The target is the Transcription regulator PadR N-terminal domain-containing protein from Candidatus Bathyarchaeota, and the binder is a nanobody.

Target sequence: MENKFVRQIRRRLVKNFLDTIFLSELKKNQPQSAYALMNLVHRKFGFLISAGTVYALLYSMERKELVKGEISENKRIYRLTKKGKETIDIILKTKEEILQYAKTVF

Starting nanobody sequence: EVQLVESGGGLVQPGGSLRLSCAASGYTSSIDFRGWYRQAPGKGREFVAAILTGGGTYYADSVKGRFTISRDNSKNTVYLQMNSLRAEDTAVYYCAAETMAGGGRIYWGQGTQVTVSS

Backbone model:
């Protein structure tokens, strides 16, 4: 069983990077519904985020033109825009630099 | 199961106003978000506005500043106040409810026609 302090830090990381996590998952497999993205966070990271958090984030990301929502078979599904793809591609290219920064913080 | 009934559509002149209503019944406690979409002839349904159970509101850029979504929880009703209407706002307006408990299913009303014409 994971140490409670490590679990708390992991939870903070996931919550603060949910937008990046969603962009990364859409890059791998799109389109996806809000439900699919919520469940993927649960399966991948072992905790639930609320439906409200997922919808608020996705609608905000759509307003920032990072994703686009469409209706398909009575569900709202999301795809990356060009801007969204460019954004996650940059983040993934600099991932090792981001990790090295974390080492300097603590 | 959620049932949605829209009302308040009609014919209005450019610059005019209309208020749409959407009453919900059935398993309304499962609803995570309420919203409005519209569909002009020959086009797909486009998002107009949403209100989340927590109160956050979102608007399509084309209606921001002119339309206001609101709710009355005691009546399970969501409203769309449409001001400064333009010809391009002409469409069938559908209210929608989305439930995460239903796998992200969207429930739709039957639609109400809004026509902006001189």
């Amino acid at each position: 069983m994971e140490n409670k302090f490590v679990r708390q830090i992991r939870r903070r990381l996931v919550k603060n990077f949910l937008d990046t996590i969603f962009l990364s998952e859409l890059k791998k497999n799109q389109p996806q519904s809000a439900y699919a993205l919520m469940n993927l966070v649960h399966r991948k990271f072992g905790f639930l985020i609320s439906a409200g958090t997922v919808y608020a984030l996705l609608y905000s990301m759509e307003r920032k033109e990072l994703v686009k929502g469409e209706i398909s078979e009575n569900k709202r599904i999301y795809r990356l825009t060009k801007k969204g793809k460019e954004t996650i591609d940059i983040i993934l290219k600099t991932k090792e630099e981001i990790l090295q920064y974390a080492k300097t913080v603590f | 199961e959620v049932q949605l009934v829209e009302s308040g559509g009609g014919l209005v002149q450019p610059g005019g106003s209309l208020r749409l209503s959407c009453a919900a019944s059935g398993y309304t406690s499962s609803i995570d978000f309420r919203g409005w979409y519209r569909q002009a002839p020959g086009k797909g349904r486009e998002f107009v506005a949403a209100i989340l159970t927590g109160g956050g509101t979102y608007y399509a850029d084309s209606v921001k500043g002119r339309f206001t979504i609101s709710r009355d929880n005691s009546k399970n009703t969501v409203y769309l106040q449409m001001n400064s209407l333009r010809a391009e706002d002409t469409a069938v307006y559908y209210c929608a409810a989305e439930t995460m408990a239903g796998g992200g299913r969207i429930y739709w009303g039957q639609g109400t026609q809004v026509t902006v014409s001189s």

Residues are numbered sequentially along each chain. The complexes were modelled and the binding outcomes predicted from those models; none of them was measured.

## Round 1: Phe33→Ile

Phe33 sat in CDR1 of the nanobody, where its ring packed against Tyr59 of the target. The swap replaced that flat aromatic side chain with a smaller, branched aliphatic one.

The complex between the target and the Phe33→Ile variant was predicted to bind far more tightly than the reference, and the swap was carried forward. Ile33 contacted both Tyr55 and Tyr59 of the target. Nearby, binder Ala50 gained a contact with Tyr59, and the hydrogen bond of binder Glu98 moved from Tyr55 to Tyr59. Contacts from Asp32 to Ala51 and from Tyr58 to Ala56 were lost. A compact hydrophobic group probably suited the space between the two tyrosines better than a ring.

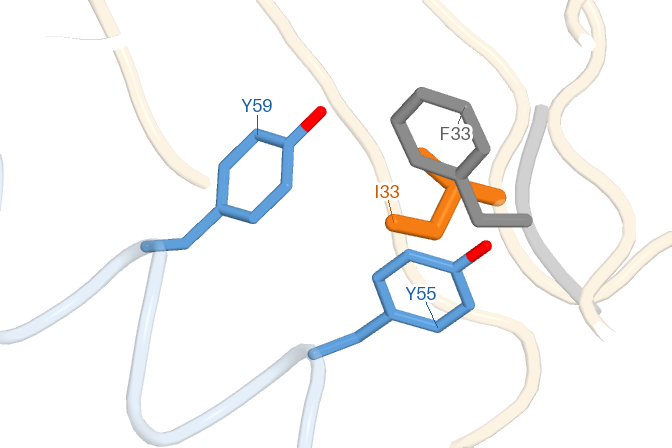
Close-up of Phe33→Ile, with the old side chain in gray, the new one in orange and the target's Tyr55 and Tyr59 in blue. Each close-up shows one of several predicted models, with close polar atoms joined by dashes; some don't hold up in repeat predictions, and the text doesn't count them.

## Round 2: Met100→Tyr

Met100, in CDR3, was the most extensively buried side chain of the binder. It packed against Ala34, Tyr35, Met38, Ala51, Val54 and Tyr55 of the target.

Of the two, the reference was predicted to be the better binder, by a large margin, and it was kept. Tyr100 held on to only Tyr35 and Met38. Binder Asp32 lost Tyr55 and Ile33 lost Tyr59, while Leu52 gained Gly52 and Tyr58 gained Ala56. The likely reason is that a rigid ring with a polar hydroxyl fitted this largely hydrophobic patch less well than a flexible methionine.

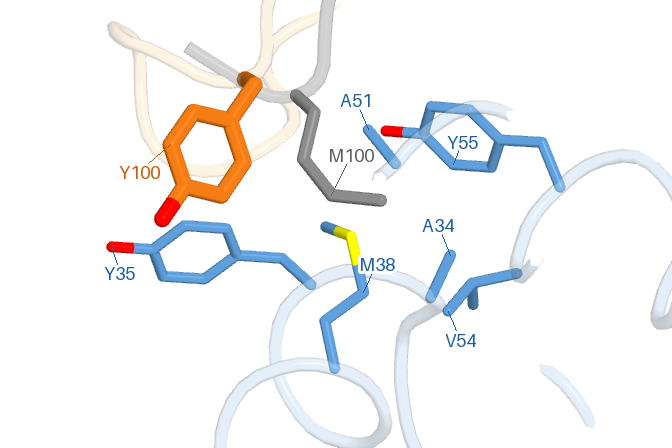
Close-up of Met100→Tyr, with the target's Ala34, Tyr35, Met38, Ala51, Val54 and Tyr55.

## Round 3: Tyr58→Phe + Thr99→Met + Gly102→Arg

Tyr58, in CDR2, packed against the target's Tyr59. The other two positions lay in CDR3: Thr99 made only slight contact with Tyr55, and Gly102 had no lasting contact with the target.

Set against the reference, the triple variant was predicted to be an improvement, and all three swaps were carried forward. Phe58 touched Tyr59, Ser60 and Arg63, and framework residue Phe47 gained Arg63. Met99 still made only slight contact with Tyr55, and Arg102 made none that lasted. The wider contact of Phe58 is a plausible source of the gain, since losing a hydroxyl favors packing, but the three swaps were never separated.

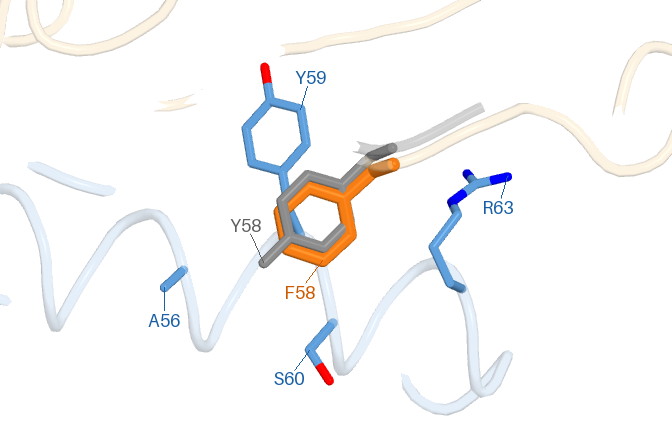
Close-up of Tyr58→Phe, with the target's Ala56, Tyr59, Ser60 and Arg63.

## Round 4: Ala101→Gly

Ala101 lay in CDR3 and had no steady contact with the target. The swap removed a single methyl group.

With Ala101→Gly, the binder was expected to bind about as tightly as before, and the reference was kept. Gly101 made no steady contact either, and nothing else at the interface changed. Glycine can loosen a loop, but any such effect appeared to be too small to matter here.

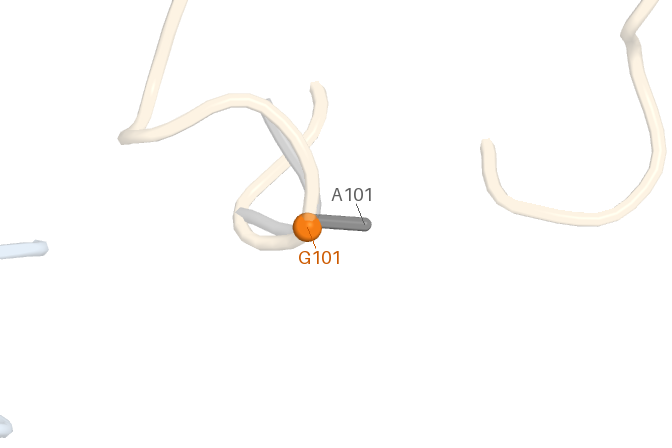
Close-up of Ala101→Gly, where no target residue is close enough to be drawn.

## Round 5: Ile33→Trp + Glu98→Trp

Ile33 packed against Tyr55 and Tyr59 of the target. Glu98, in CDR3, packed against Tyr55 and formed a hydrogen bond to Tyr59.

The predicted affinity for the double variant fell sharply, and the reference was kept. The binder could not be placed on the target with confidence, so no new contacts can be described. Two bulky indoles had replaced a compact side chain and a charged one, which may have been more than this part of the interface could hold. The round does not show which swap did more harm.

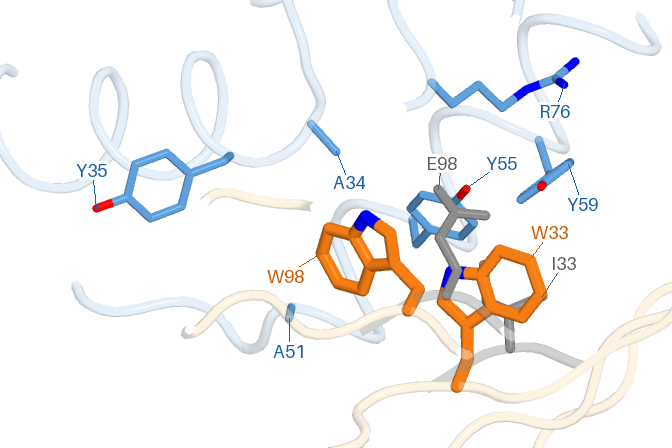
Close-up of Ile33→Trp and Glu98→Trp, with the target's Ala34, Tyr35, Ala51, Tyr55, Tyr59 and Arg76.

## Round 6: Gly103→Ile

Gly103, in CDR3, lightly touched Tyr35 and Lys75 of the target. The swap gave this position a bulky, branched side chain.

The complex between the target and the Gly103→Ile variant was predicted to bind less tightly than the reference, which was kept. Ile103 made only slight contact with Tyr35. Elsewhere, binder Asp32 moved from Tyr55 to Ala51, Ala50 gained Tyr55 and Leu52 gained Gly52, while Ile33 and Phe47 both lost Tyr59. The added bulk earned no firm contact of its own and may have disturbed the loop.

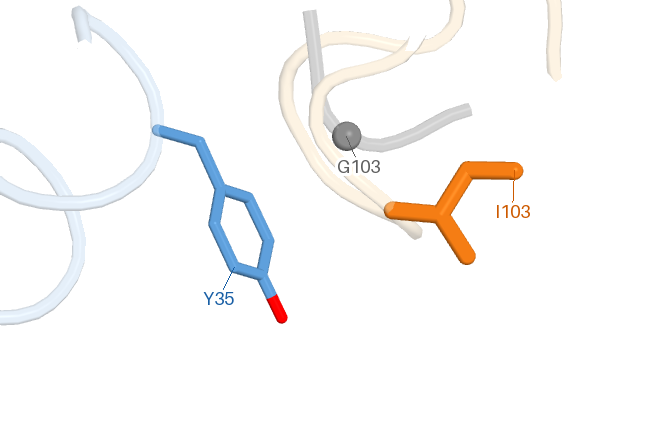
Close-up of Gly103→Ile, with the target's Tyr35.

## Round 7: Met100→Leu + Gly103→Thr

Met100 still packed against Ala34, Tyr35, Met38, Ala51, Val54 and Tyr55, and its backbone also formed a hydrogen bond to Tyr55. Gly103 lightly touched Tyr35 and Lys75.

Of the reference and the double variant, neither was predicted to be clearly the better binder, and the reference was kept. Leu100 retained Ala34, Met38, Ala51 and Tyr55, and Thr103 touched the target as lightly as glycine had. The surrounding contacts rearranged just as they had with Ile103, this time without a predicted loss, so that rearrangement alone does not explain the previous round. Leucine, also flexible and hydrophobic, probably stood in for methionine reasonably well.

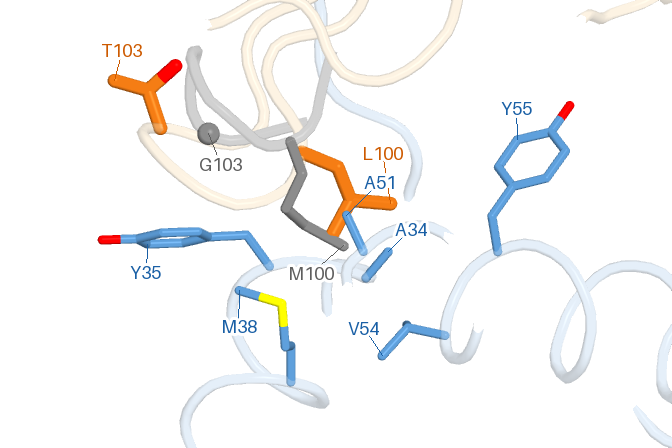
Close-up of Met100→Leu and Gly103→Thr, with the target's Ala34, Tyr35, Met38, Ala51, Val54 and Tyr55.

## Round 8: Gly103→Tyr + Gly104→Leu

These neighboring CDR3 glycines both lay close to the target. Gly103 brushed Tyr35 and Lys75, and Gly104 lightly touched Tyr35, Tyr55, Asn74, Lys75 and Arg76.

Set against the reference, the double variant was predicted to be a severe regression, and the reference was kept. The binder shifted on the target. Tyr103 found no steady contact, and Leu104 only grazed Ala34, Tyr35 and Asn74. Binder Asp32 lost Tyr55, Ile33 lost Tyr59 and Phe47 lost Arg63. Two large side chains where there had been none probably forced the loop away from its earlier position.

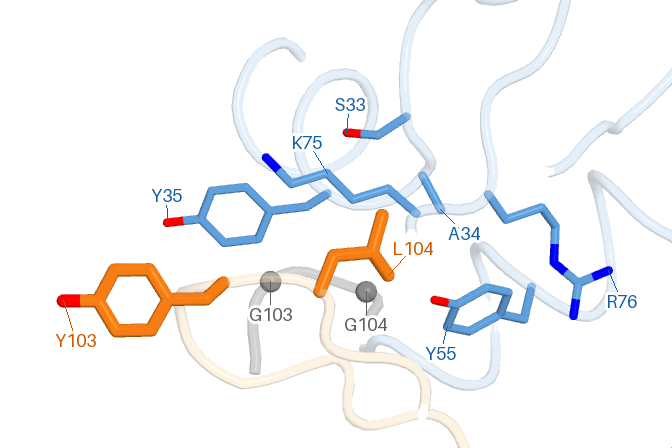
Close-up of Gly103→Tyr and Gly104→Leu, with the target's Ser33, Ala34, Tyr35, Tyr55, Lys75 and Arg76.

## Round 9: Tyr59→Leu + Gly104→Val + Arg105→Thr

The backbone of binder Tyr59, in CDR2, formed a hydrogen bond to the target's Arg63. In CDR3, Gly104 lightly touched Tyr35, Tyr55, Asn74, Lys75 and Arg76, and Arg105 lightly touched Asn74 and Lys75.

With the three swaps together, the binder was expected to bind far less tightly, and the reference was kept. The model gave no dependable placement, so the new contacts are unknown. Valine at 104 again put bulk where glycine had fitted closely, which may have contributed, but the loss cannot be divided among the three.

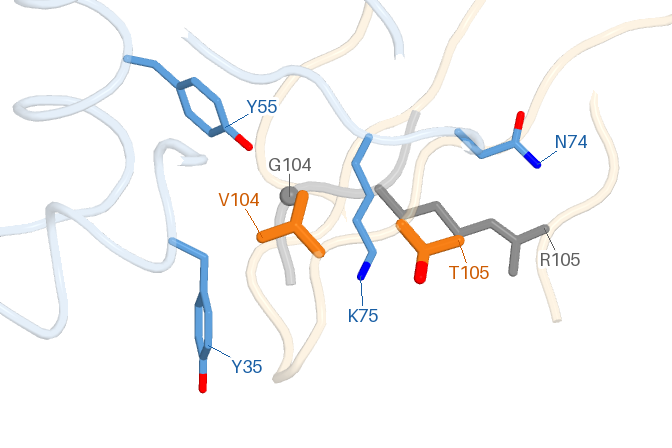
Close-up of Gly104→Val and Arg105→Thr, with the target's Tyr35, Tyr55, Asn74 and Lys75.

## Round 10: Ser30→Gly + Ile33→Val

Both positions lay in CDR1. Ser30 had no steady contact with the target, while Ile33 packed against Tyr55 and Tyr59.

The predicted affinity of the double variant rose, and both swaps were carried forward. Val33 kept both tyrosines despite being smaller, and Gly30 remained clear of the target. Binder Leu52 gained Tyr55, and Glu98 gained a contact with Arg76, where opposite charges could have helped. The two swaps were not tested apart.

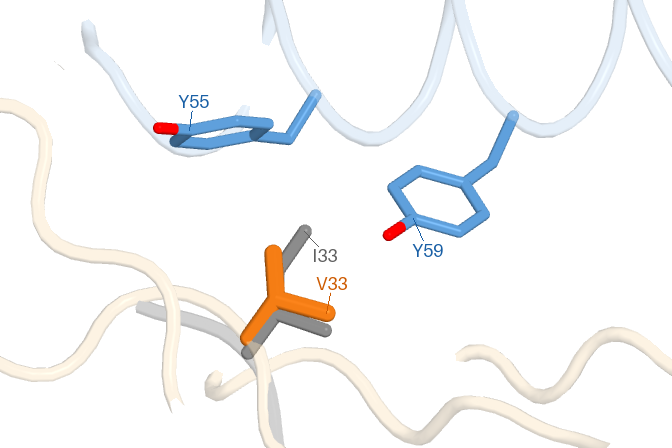
Close-up of Ile33→Val, with the target's Tyr55 and Tyr59.

## Round 11: Tyr59→Gln + Glu98→Phe

Binder Tyr59 still supplied its backbone hydrogen bond to Arg63. Glu98 packed against Tyr55, Tyr59 and Arg76 and formed a hydrogen bond to Tyr59.

The complex between the target and this double variant was predicted to bind less tightly than the reference, which was kept. Gln59 had no steady contact. Phe98 kept Tyr55 and Arg76 but lost Tyr59 and its hydrogen bond. Binder Phe47 lost Arg63, Leu52 exchanged Tyr55 for Tyr59, Asp32 gained Ala51 and Ile106 gained Ile71. Losing a negative charge beside Arg76 was probably unfavorable, though the change at 59 may have contributed.

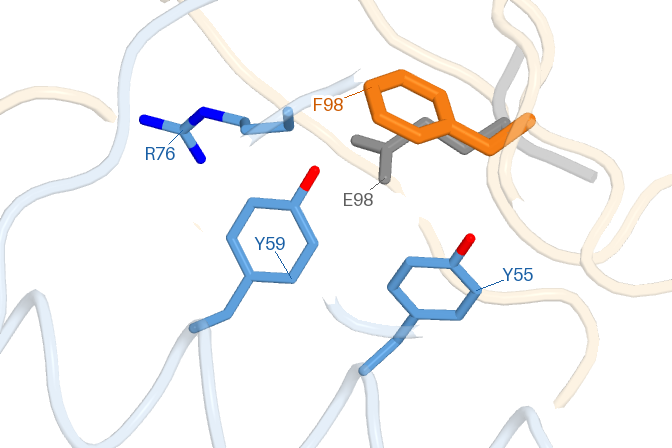
Close-up of Glu98→Phe, with the target's Tyr55, Tyr59 and Arg76.

## Round 12: Arg34→Met + Met100→Phe + Arg102→Ser

Arg34, in CDR1, and Arg102, in CDR3, had no steady contact with the target. Met100 packed against Ala34, Tyr35, Met38, Ala51, Val54 and Tyr55.

Of the two, the reference was predicted to be the better binder, and it was kept. Phe100 retained Tyr35, Met38, Ala51 and Tyr55 but lost Ala34 and Val54. Neither Met34 nor Ser102 gained a steady contact, while binder Ile106 gained Arg76. A stiff ring may have filled the patch less completely than methionine, although the other swaps could also have played a part.

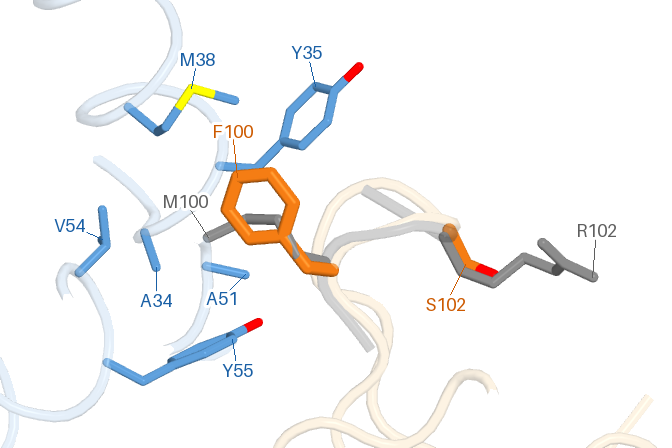
Close-up of Met100→Phe and Arg102→Ser, with the target's Ala34, Tyr35, Met38, Ala51, Val54 and Tyr55.

## Round 13: Ile106→Pro

Ile106, near the end of CDR3, packed against Asn74 and Lys75 of the target. Its backbone also formed a hydrogen bond with the backbone of Asn74.

Set against the reference, the variant was predicted to be a regression, and the reference was kept. Pro106 touched Asn74, Lys75 and Arg76 only lightly, and the backbone hydrogen bond was gone. Gly104 formed a new one with the backbone of Arg76, but Glu98 lost its contact with that residue. Proline's restricted backbone, with less capacity for hydrogen bonding, is the likely cause.

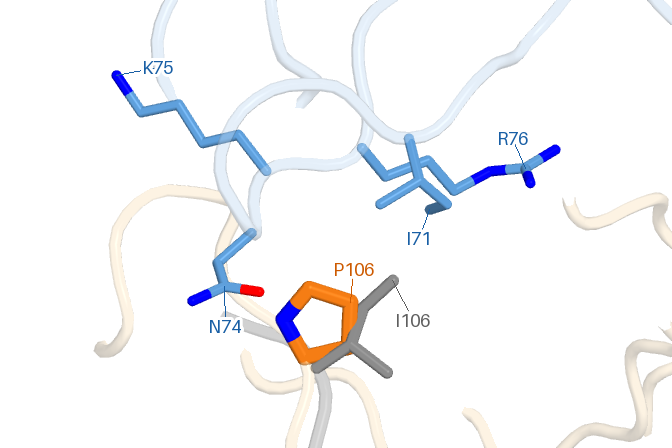
Close-up of Ile106→Pro, with the target's Ile71, Asn74, Lys75 and Arg76.

## Round 14: Arg105→Tyr

Arg105, in CDR3, made only slight contact with Asn74 and Lys75 of the target.

With Arg105→Tyr, the binder was expected to bind about as tightly as before, and the reference was kept. Tyr105 packed against Asn74 and formed a hydrogen bond to it. The contacts do not explain why this apparent gain brought no predicted benefit.

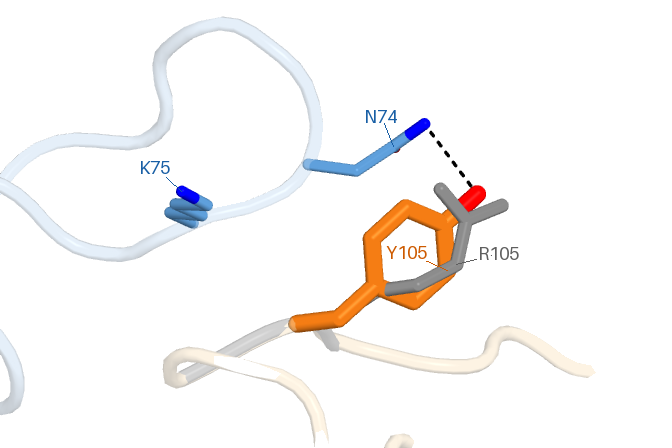
Close-up of Arg105→Tyr, with the target's Asn74 and Lys75.

## Round 15: Tyr59→Trp

The contribution of binder Tyr59 was still its backbone hydrogen bond to the target's Arg63.

The predicted affinity stayed about level, and the reference was kept. Trp59 lost the hydrogen bond but packed against Arg63. Binder Leu52 gained the target's Tyr59, while Phe47 lost Arg63. Stacking between an aromatic ring and a positively charged side chain may have made up for the lost hydrogen bond.

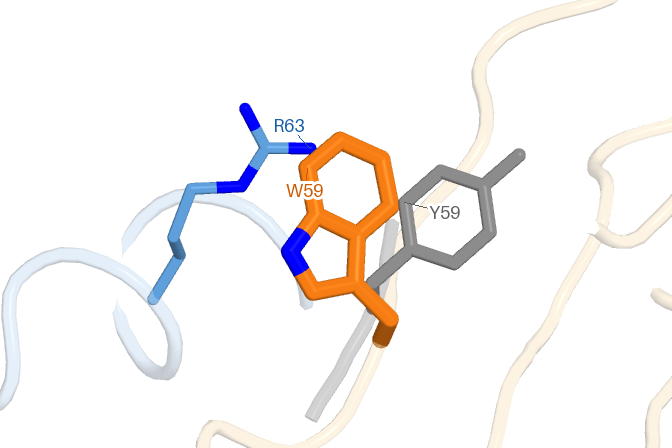
Close-up of Tyr59→Trp, with the target's Arg63.

## Round 16: Phe58→Trp + Gly104→Arg

Phe58, in CDR2, packed against Tyr59, Ser60 and Arg63 of the target. Gly104 lightly touched Tyr35, Tyr55, Asn74 and Lys75.

The complex between the target and the double variant was predicted to bind far less tightly than the reference, which was kept. Trp58 held all its earlier contacts and added Ala56, and Arg104 packed against Tyr35. Binder Ile106 gained Arg76, but Glu98 lost it. A positive charge placed near Lys75 and Arg76 may have been repelled, though the swaps were not separated.

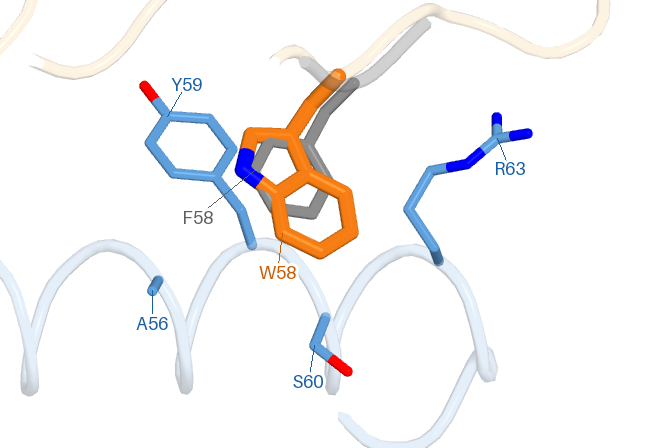
Close-up of Phe58→Trp, with the target's Ala56, Tyr59, Ser60 and Arg63.

## The best design

The overall best was the variant from round 10, which carried Ser30→Gly, Ile33→Val, Tyr58→Phe, Thr99→Met and Gly102→Arg; position 33 had begun as phenylalanine. It was predicted to bind far more tightly than the starting nanobody.

Final nanobody sequence: EVQLVESGGGLVQPGGSLRLSCAASGYTSGIDVRGWYRQAPGKGREFVAAILTGGGTFYADSVKGRFTISRDNSKNTVYLQMNSLRAEDTAVYYCAAEMMARGGRIYWGQGTQVTVSS

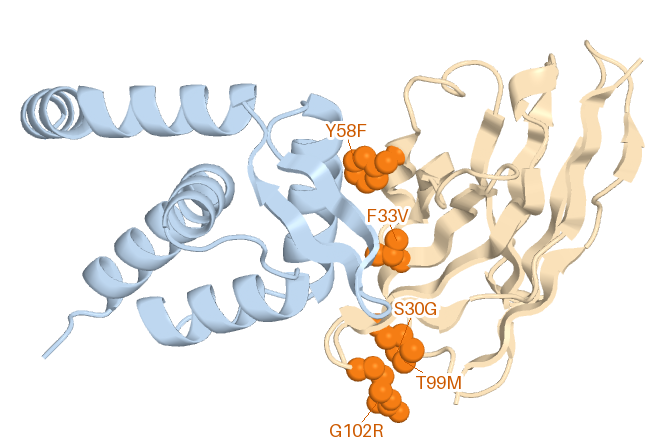
The whole final complex, with the target in pale blue, the binder in pale orange and the side chains that differ from the start as orange spheres.

## What this target wants from a binder

The predictions favor a flexible, hydrophobic side chain at binder position 100, set against Ala34, Tyr35, Met38, Ala51, Val54 and Tyr55 of the target. Methionine served best, and leucine held level when paired with Gly103→Thr. Tyrosine was costly by itself, and phenylalanine appeared in a weaker combination.

Position 33 favored a compact, branched aliphatic residue against Tyr55 and Tyr59. Isoleucine clearly surpassed phenylalanine, and valine arrived in a further improvement shared with Ser30→Gly. At 98, glutamate could engage both tyrosines and Arg76. Its aromatic replacements did worse, but always alongside another swap. Phenylalanine at 58 looked suitable beside Tyr59, Ser60 and Arg63, again on evidence from combined swaps.

At 106, the predictions favored isoleucine, which combined packing with a backbone hydrogen bond to Asn74; proline weakened both. Framework residues Tyr37 and Trp108 also contacted Ile71 and formed hydrogen bonds to Arg76 and Asn74 respectively, but neither was varied.

Bulk is best avoided at 103 and 104. Isoleucine at 103 was unfavorable alone, and every variant with a larger residue at 104 fared far worse, though always in combination. Threonine at 103 appeared tolerable. Added positive charge near Lys75 and Arg76 also seems unwise. Positions 101 and 105 offered little leverage in the single swaps tried, and 59 accepted tryptophan without gain. Binder Asp61 lay near the target's Glu65, a pairing of like charges that no round tested.